# Side-chain changes in a minibinder designed against GreA

The starting design was a helical minibinder of 63 residues, modelled with its first two helices against the bacterial transcription elongation factor GreA. Every structure and outcome described here reflects a computational prediction of the interface, and none was measured in a laboratory.

Target sequence: MNDLKPTLLTEEGLQRLTEELEYLTTVKREEIAERLHAAFEDGQDDDFVENAGLEAARNDQAFLEGRIQELEDILKNYEIIKEPNGADSVRIGSWVTISEEGFDEEERYHLVGPAEANPDESRISNESPLGRALLGAKVGDVVQVNSPNGILEFRILKIE

Starting design: SREEYRELKYEADDFFAIKRMRIRRAGAENGEDAEKVAEKIELAKEEYEEIEKLLYFVFKNNQ

Predicted complex (target, then binder):
Amino acid sequence: MNDLKPTLLTEEGLQRLTEELEYLTTVKREEIAERLHAAFEDGQDDDFVENAGLEAARNDQAFLEGRIQELEDILKNYEIIKEPNGADSVRIGSWVTISEEGFDEEERYHLVGPAEANPDESRISNESPLGRALLGAKVGDVVQVNSPNGILEFRILKIE
Amino acid sequence: SREEYRELKYEADDFFAIKRMRIRRAGAENGEDAEKVAEKIELAKEEYEEIEKLLYFVFKNNQ
């Protein structure tokens, strides 16, 4: 990550990442340390079983510490995204309602920077294939997104 | 490379978002109860999280 350029965050994203960092450094770090301790003690009695369990716990610890470092770097140098009030085209920070062409069901996504993207929470990175296709689109536009399963088409229904 | 990792991660994120949308759509069309739809989404989320970890470790092990 380039330390000279600030990470773009929504106000909610800043709060979420700050809370995540606190959780990871207090609750989650201790939880994983306890799993490692337990796996290490059991391994002294049964090498085959405990090697698999210890490896999984070590991988989880490495993933945790990597995430903590990433969050610390982001929070050292960020800039808050200005809300796109009344914009008639999709911008970073917009909420966008889309539907797949040919279908009536709609989904609402928040277009955000990569640091706070989370598809489970409907936050789509402006740098992903879907996010790039949505940027600059207007209500009524149909955008195309290349996926491993073919070309997908989405209609923009609403921009907030 | 870091660029390849970012692209694969972004594609995985989009794929999960689209899969979740399609699971909800199928549930509405078929009259599935909310608990069954949520279970299908949770399974898709577990798969996505495993992919995310795999991508991270492949990237870090090749640096």

Binder helix 1 supplied most of the interface. Its Y10 and D14 lay against target residues E127 to L130, and I18 and M21 against target F154, while R20, R22, R24 and R25 formed salt bridges with the target's D120, E100 and E107. Helix 2 reached target P119, D120 and the helix bearing F63. Each round was compared with the parent sequence, the best design up to that point.

## Round 1: D13Y, R25A and F57L

It seemed from the prediction that D13Y, R25A and F57L together left affinity for GreA lower. Alanine at binder position 25 gave up the salt bridge to target E100, and L57 slipped away from target F63, although Y13 added contact with target A117. The losses may have outweighed the gain, but no single change could be blamed.

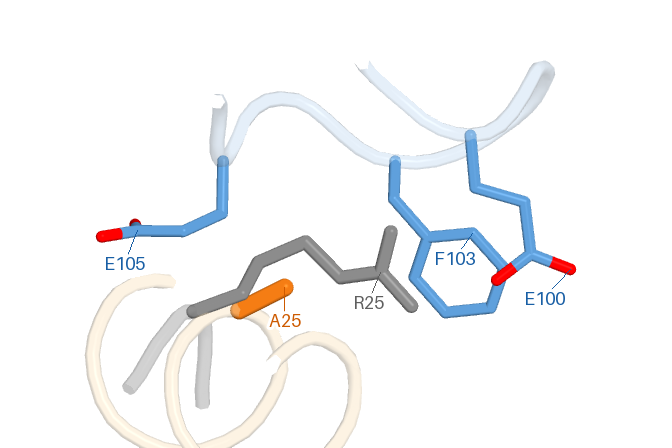
R25A beside target E100, F103 and E105, with the old side chain in gray, the new one in orange and target residues in blue. Only one of the repeated predictions is pictured each time, with dashes for its possible hydrogen bonds; the text counts only contacts that most of the models share.

## Round 2: E29R

The short version for E29R was better predicted binding. The binder's glutamate had only grazed target F103, whereas arginine rested against it and formed a salt bridge with target E105. Reversing the charge probably suited this acidic loop, and the change was carried forward.

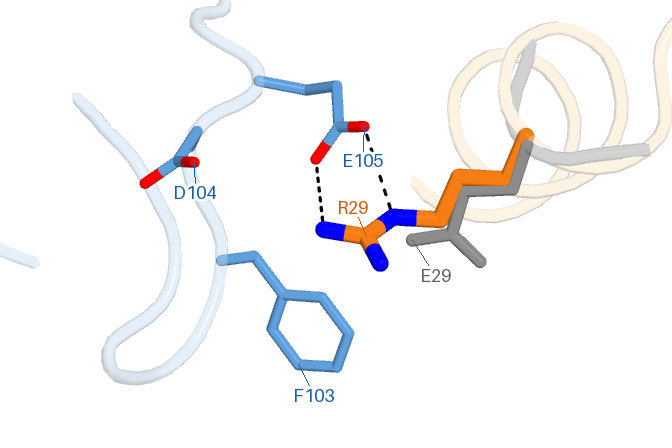
E29R beside target F103, D104 and E105.

## Round 3: Y10I, R29H and F57Q

Following Y10I, R29H and F57Q, the design was predicted to bind much more weakly. Binder I10 lacked the hydroxyl for a hydrogen bond to target E127, the shorter H29 lost the salt bridge to target E105, and Q57 only brushed target N59. Separate parts of the interface thinned at once, leaving the share of each change unclear.

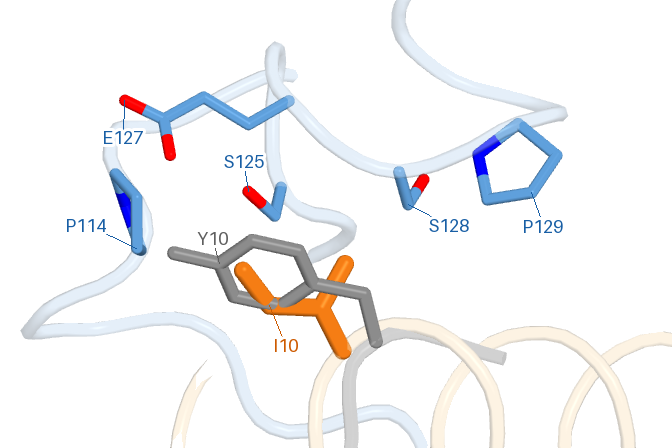
Y10I beside target P114, E127 and S128.

## Round 4: M21Y

M21Y made the modelled binding stronger. Tyrosine kept methionine's contacts with target E100, E107 and F154, extended to target E105 and E106, and hydrogen-bonded to the backbone of E100 and E105. A ring tipped with a hydroxyl apparently suited a site offering both nonpolar surface and exposed backbone. Y21 joined the parent sequence.

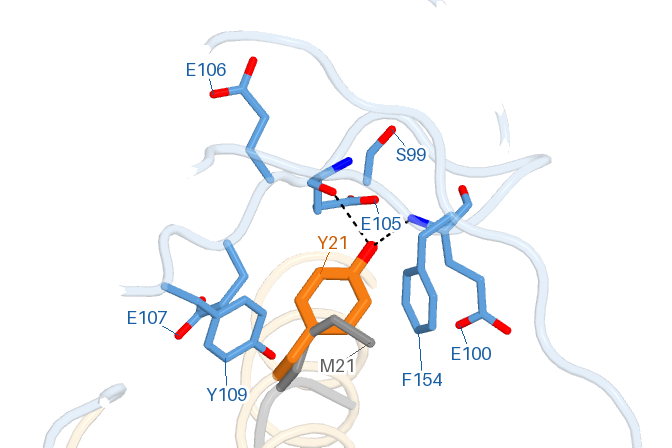
M21Y among target E100, E105, E107 and F154.

## Round 5: D14F, Y21H and R25L

D14F, Y21H and R25L appeared to leave predicted affinity far lower. The variant could not be placed reliably on GreA, so its contacts were unknown. The replaced residues had supplied hydrogen bonds to target S128, L130, E100 and E105 and a salt bridge to E100, any of which might have mattered.

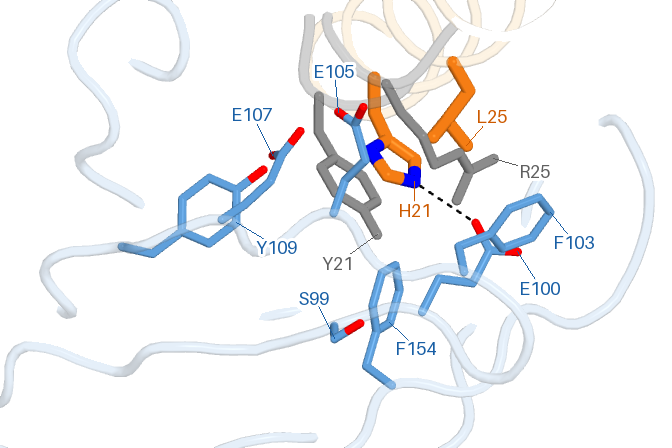
Y21H and R25L with target E100, F103, E105 and E107.

## Round 6: E50A

For E50A, the prediction was essentially no change in binding. Neither glutamate nor alanine at this position in binder helix 2 made lasting contact with GreA, which probably explained the indifference. The change was not kept.

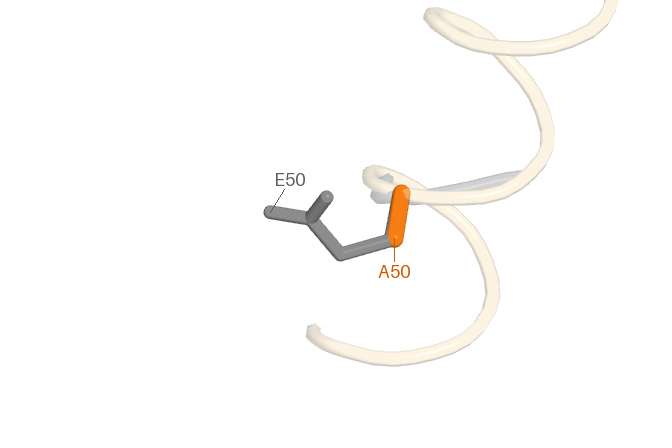
E50A, with no target residue near enough to be drawn.

## Round 7: D14I, I18Y and R22Y

After D14I, I18Y and R22Y, the design was expected to bind far more weakly. No dependable model of the complex emerged. Isoleucine could not reproduce the side-chain hydrogen bonds of binder D14, and Y22 lacked the charge to pair with target E100. Binder Y18 may also have crowded target L152 and F154, but these effects were not separated.

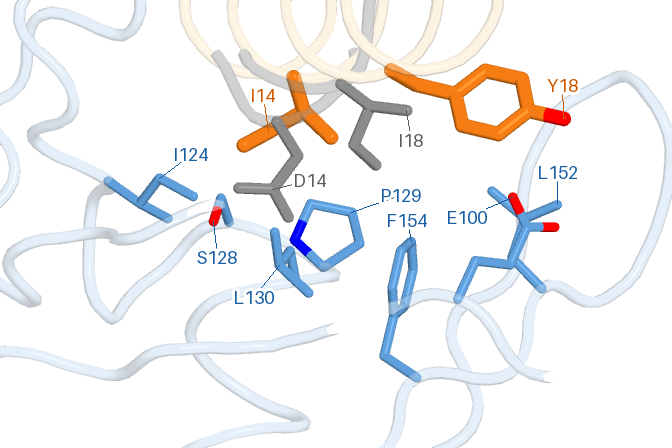
I18Y and D14I with target S128, L130, L152 and F154.

## Round 8: D13H, R24G and K53I

Together, D13H, R24G and K53I made computed binding much weaker. Binder H13 gained contact with target A117, and I53 with target F63, but G24 lost the salt bridge to target E107. Glycine also tends to destabilize helices, making it a plausible contributor, although it was not tested alone.

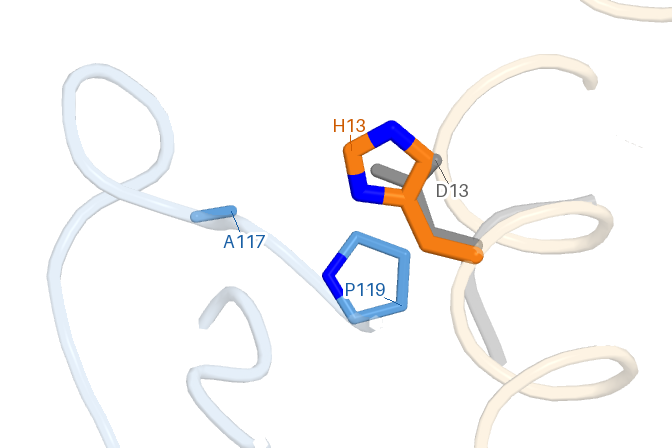
D13H beside target A117 and P119.

## Round 9: E3N, D13E and F15A

The combination of E3N, D13E and F15A seemed to leave modelled affinity higher. Binder position 3 remained off the interface, E13 lay against target P119 as aspartate had, and A15 gave up a glancing contact with target P148 and N149. Elsewhere, binder A17 and F57 picked up target Y109 and A62, respectively. These small shifts did not clearly explain the gain. All three changes were carried forward.

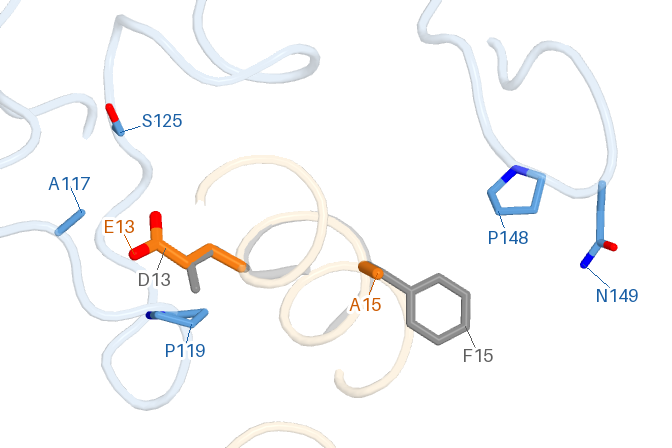
D13E and F15A with target P119, P148 and N149.

## Round 10: K45R

In short, K45R was predicted to leave binding about the same. Arginine retained lysine's packing and salt bridge with target D120, suggesting that either long, positive side chain served here. The parent sequence kept K45.

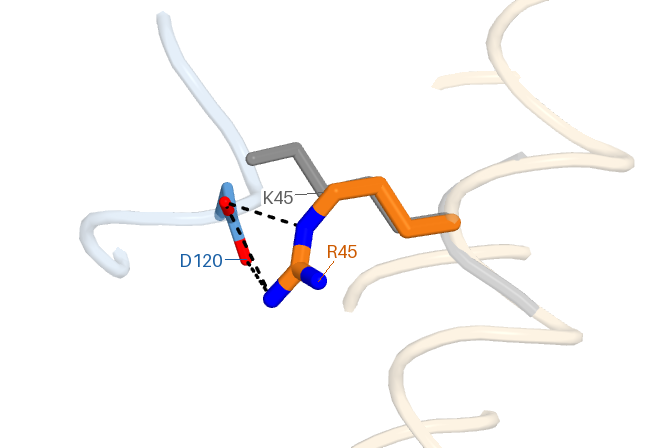
K45R beside target D120.

## Round 11: R25A

Following R25A alone, the design bound more weakly in the prediction. Alanine still touched target F103 and E105 but could not pair with target E100. Nearby, binder R29 lost its packing against the same loop, and Y21 lost target F154. R25 thus appeared both to supply a charge and to steady its neighbors.

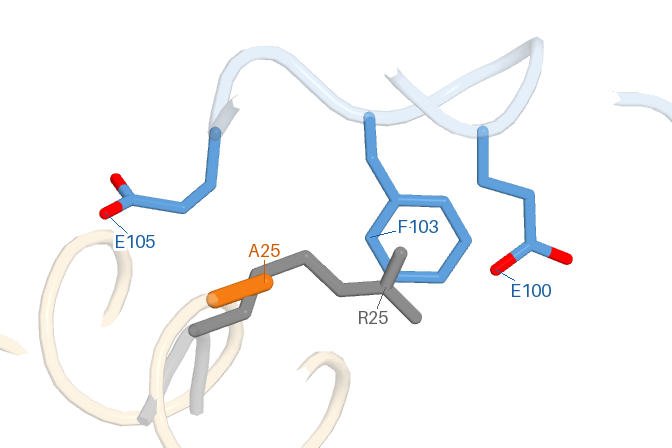
R25A beside target E100, F103 and E105.

## Round 12: E13L

E13L made predicted binding weaker. Leucine still met target P119, but binder R20 lost its hydrogen bond to that proline's backbone, and binder Y48 no longer rested against it. New salt bridges formed from binder R6 and R20 to target E127 and E107, yet a poorer fit around P119 may have counted for more.

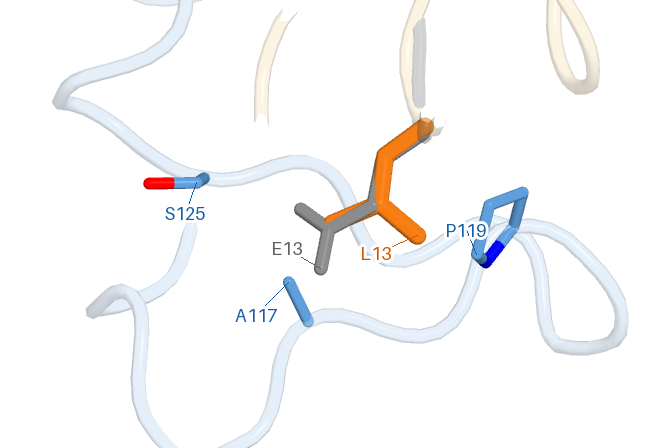
E13L beside target A117, P119 and S125.

## Round 13: R25M

It appeared that R25M left computed affinity far lower. Methionine offered much of arginine's length without the charge that paired with target E100, and the binder found no convincing placement. This supported a role for the salt bridge, but did not explain why methionine fared worse than alanine.

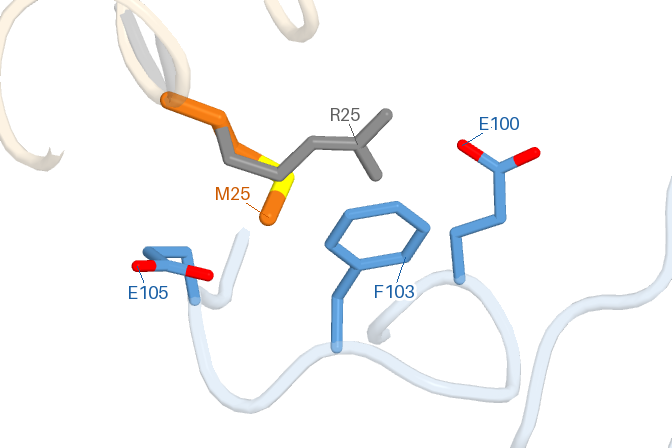
R25M laid onto the parent sequence's pose, with target E100, F103 and E105.

## Round 14: D14L

The verdict for D14L was much worse predicted binding. Aspartate had hydrogen-bonded to target S128 and to the backbone of L130, near the start of a target helix, where free backbone amides commonly welcome a carboxylate. Leucine, similar in size but nonpolar, left the binder's position uncertain. This isolated change suggested that losing D14 had also contributed in rounds 5 and 7.

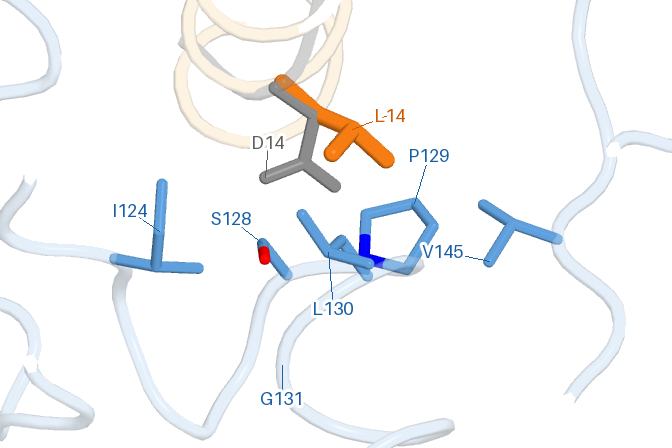
D14L laid onto the parent sequence's pose, with target S128, P129 and L130.

## Round 15: D14G, F16D and K45L

With D14G, F16D and K45L, the design was expected to bind far more weakly. No reliable complex was obtained. Besides removing the binder's D14 carboxylate, the changes put an acid where F16 had covered target P119 and D120, and removed a positive partner of D120. Charge repulsion may therefore have compounded the loss of hydrogen bonds.

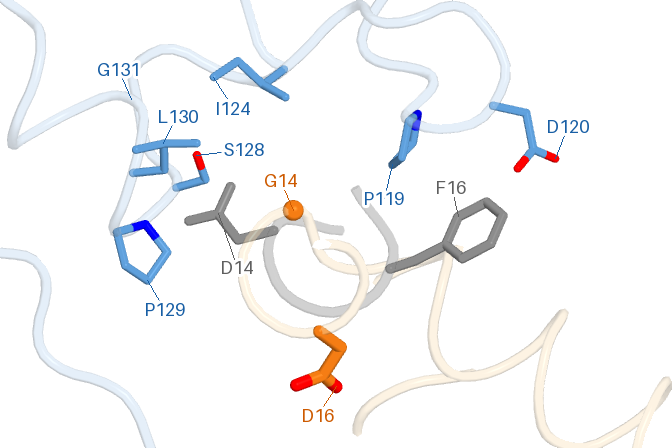
D14G and F16D with target P119, D120, S128 and L130.

## Round 16: Y10W, I18A and Y48F

Y10W, I18A and Y48F made modelled binding much weaker. Binder W10 kept tyrosine's packing without its hydrogen bond to target E127, and F48 stayed against target P119. The small A18 no longer reached target L152 and F154, and binder Y21 lost its hold on target E100. Lost nonpolar packing at position 18 was a plausible cause, though it was not isolated.

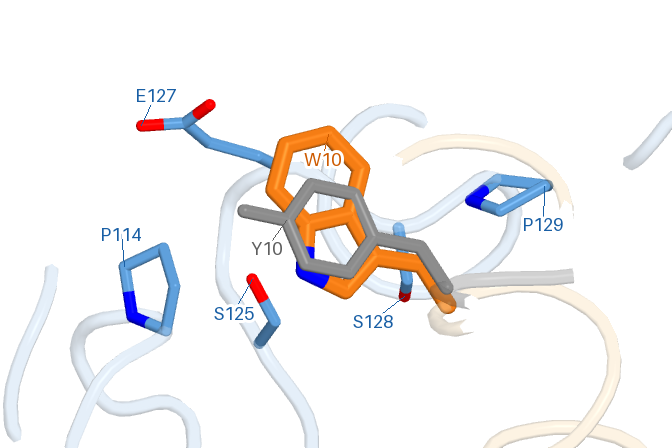
Y10W beside target P114, S125, E127 and S128.

## Round 17: Y10G

Y10G seemed to leave predicted affinity about where it was. Glycine gave up the packing against target P114 and E127 and the hydrogen bond to E127, so these were apparently dispensable. A new salt bridge from binder R6 to target E127 may have compensated in part. The change was not kept.

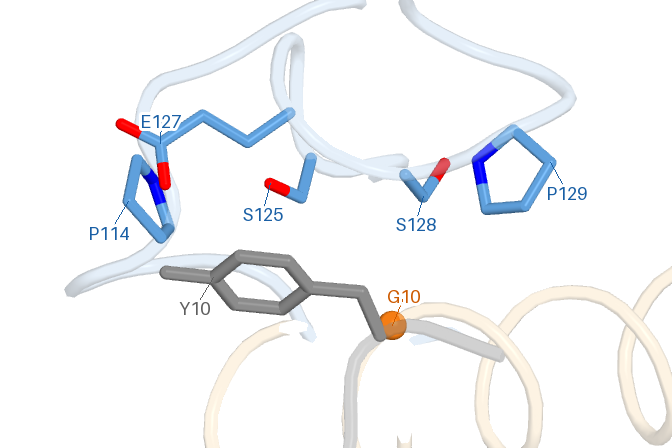
Y10G beside target P114, E127, S128 and P129.

## Round 18: Y10A

The short version for Y10A was no appreciable change in predicted binding, and the parent sequence stood. Of tyrosine's partners, alanine retained only target S128, and no compensating salt bridge appeared. The loss of Y10's contacts was therefore unlikely by itself to explain rounds 3 and 16.

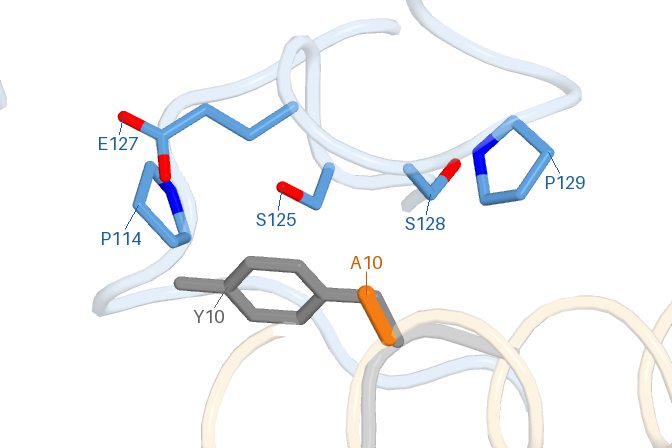
Y10A beside target P114, E127, S128 and P129.

## The final design: E3N, D13E, F15A, M21Y and E29R

The best design emerged in round 9 and included the changes from rounds 2 and 4. It was predicted to bind far better than the starting design, and its interface was modelled with confidence.

Final design: SRNEYRELKYEAEDAFAIKRYRIRRAGARNGEDAEKVAEKIELAKEEYEEIEKLLYFVFKNNQ

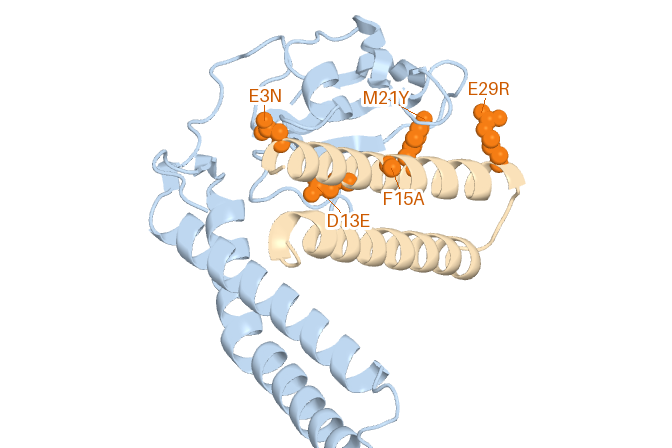
The whole final complex, with GreA in pale blue, the binder in pale orange and side chains that differ from the start as orange spheres.

## What the predictions favored against GreA

The predictions favored a binder whose first helix met GreA's acidic surface with positive charge and its exposed backbone with hydrogen bonds. Single changes gave the clearest support for aspartate at binder position 14, facing target S128 and L130, tyrosine at 21, reaching the backbone of target E100 and E105, and arginines at 25 and 29, pairing with those same glutamates. Glutamate was preferred to leucine at 13. Combined changes suggested, less firmly, keeping a medium-sized nonpolar residue at 18, phenylalanine at 16 and arginines at 22 and 24.

Binder position 10 tolerated small residues despite tyrosine's extensive contacts, 45 accepted lysine or arginine, and 50 accepted alanine. The changes to avoid were those removing the carboxylate at 14 or the positive charge at 25, since every variant that did either was predicted to bind more weakly.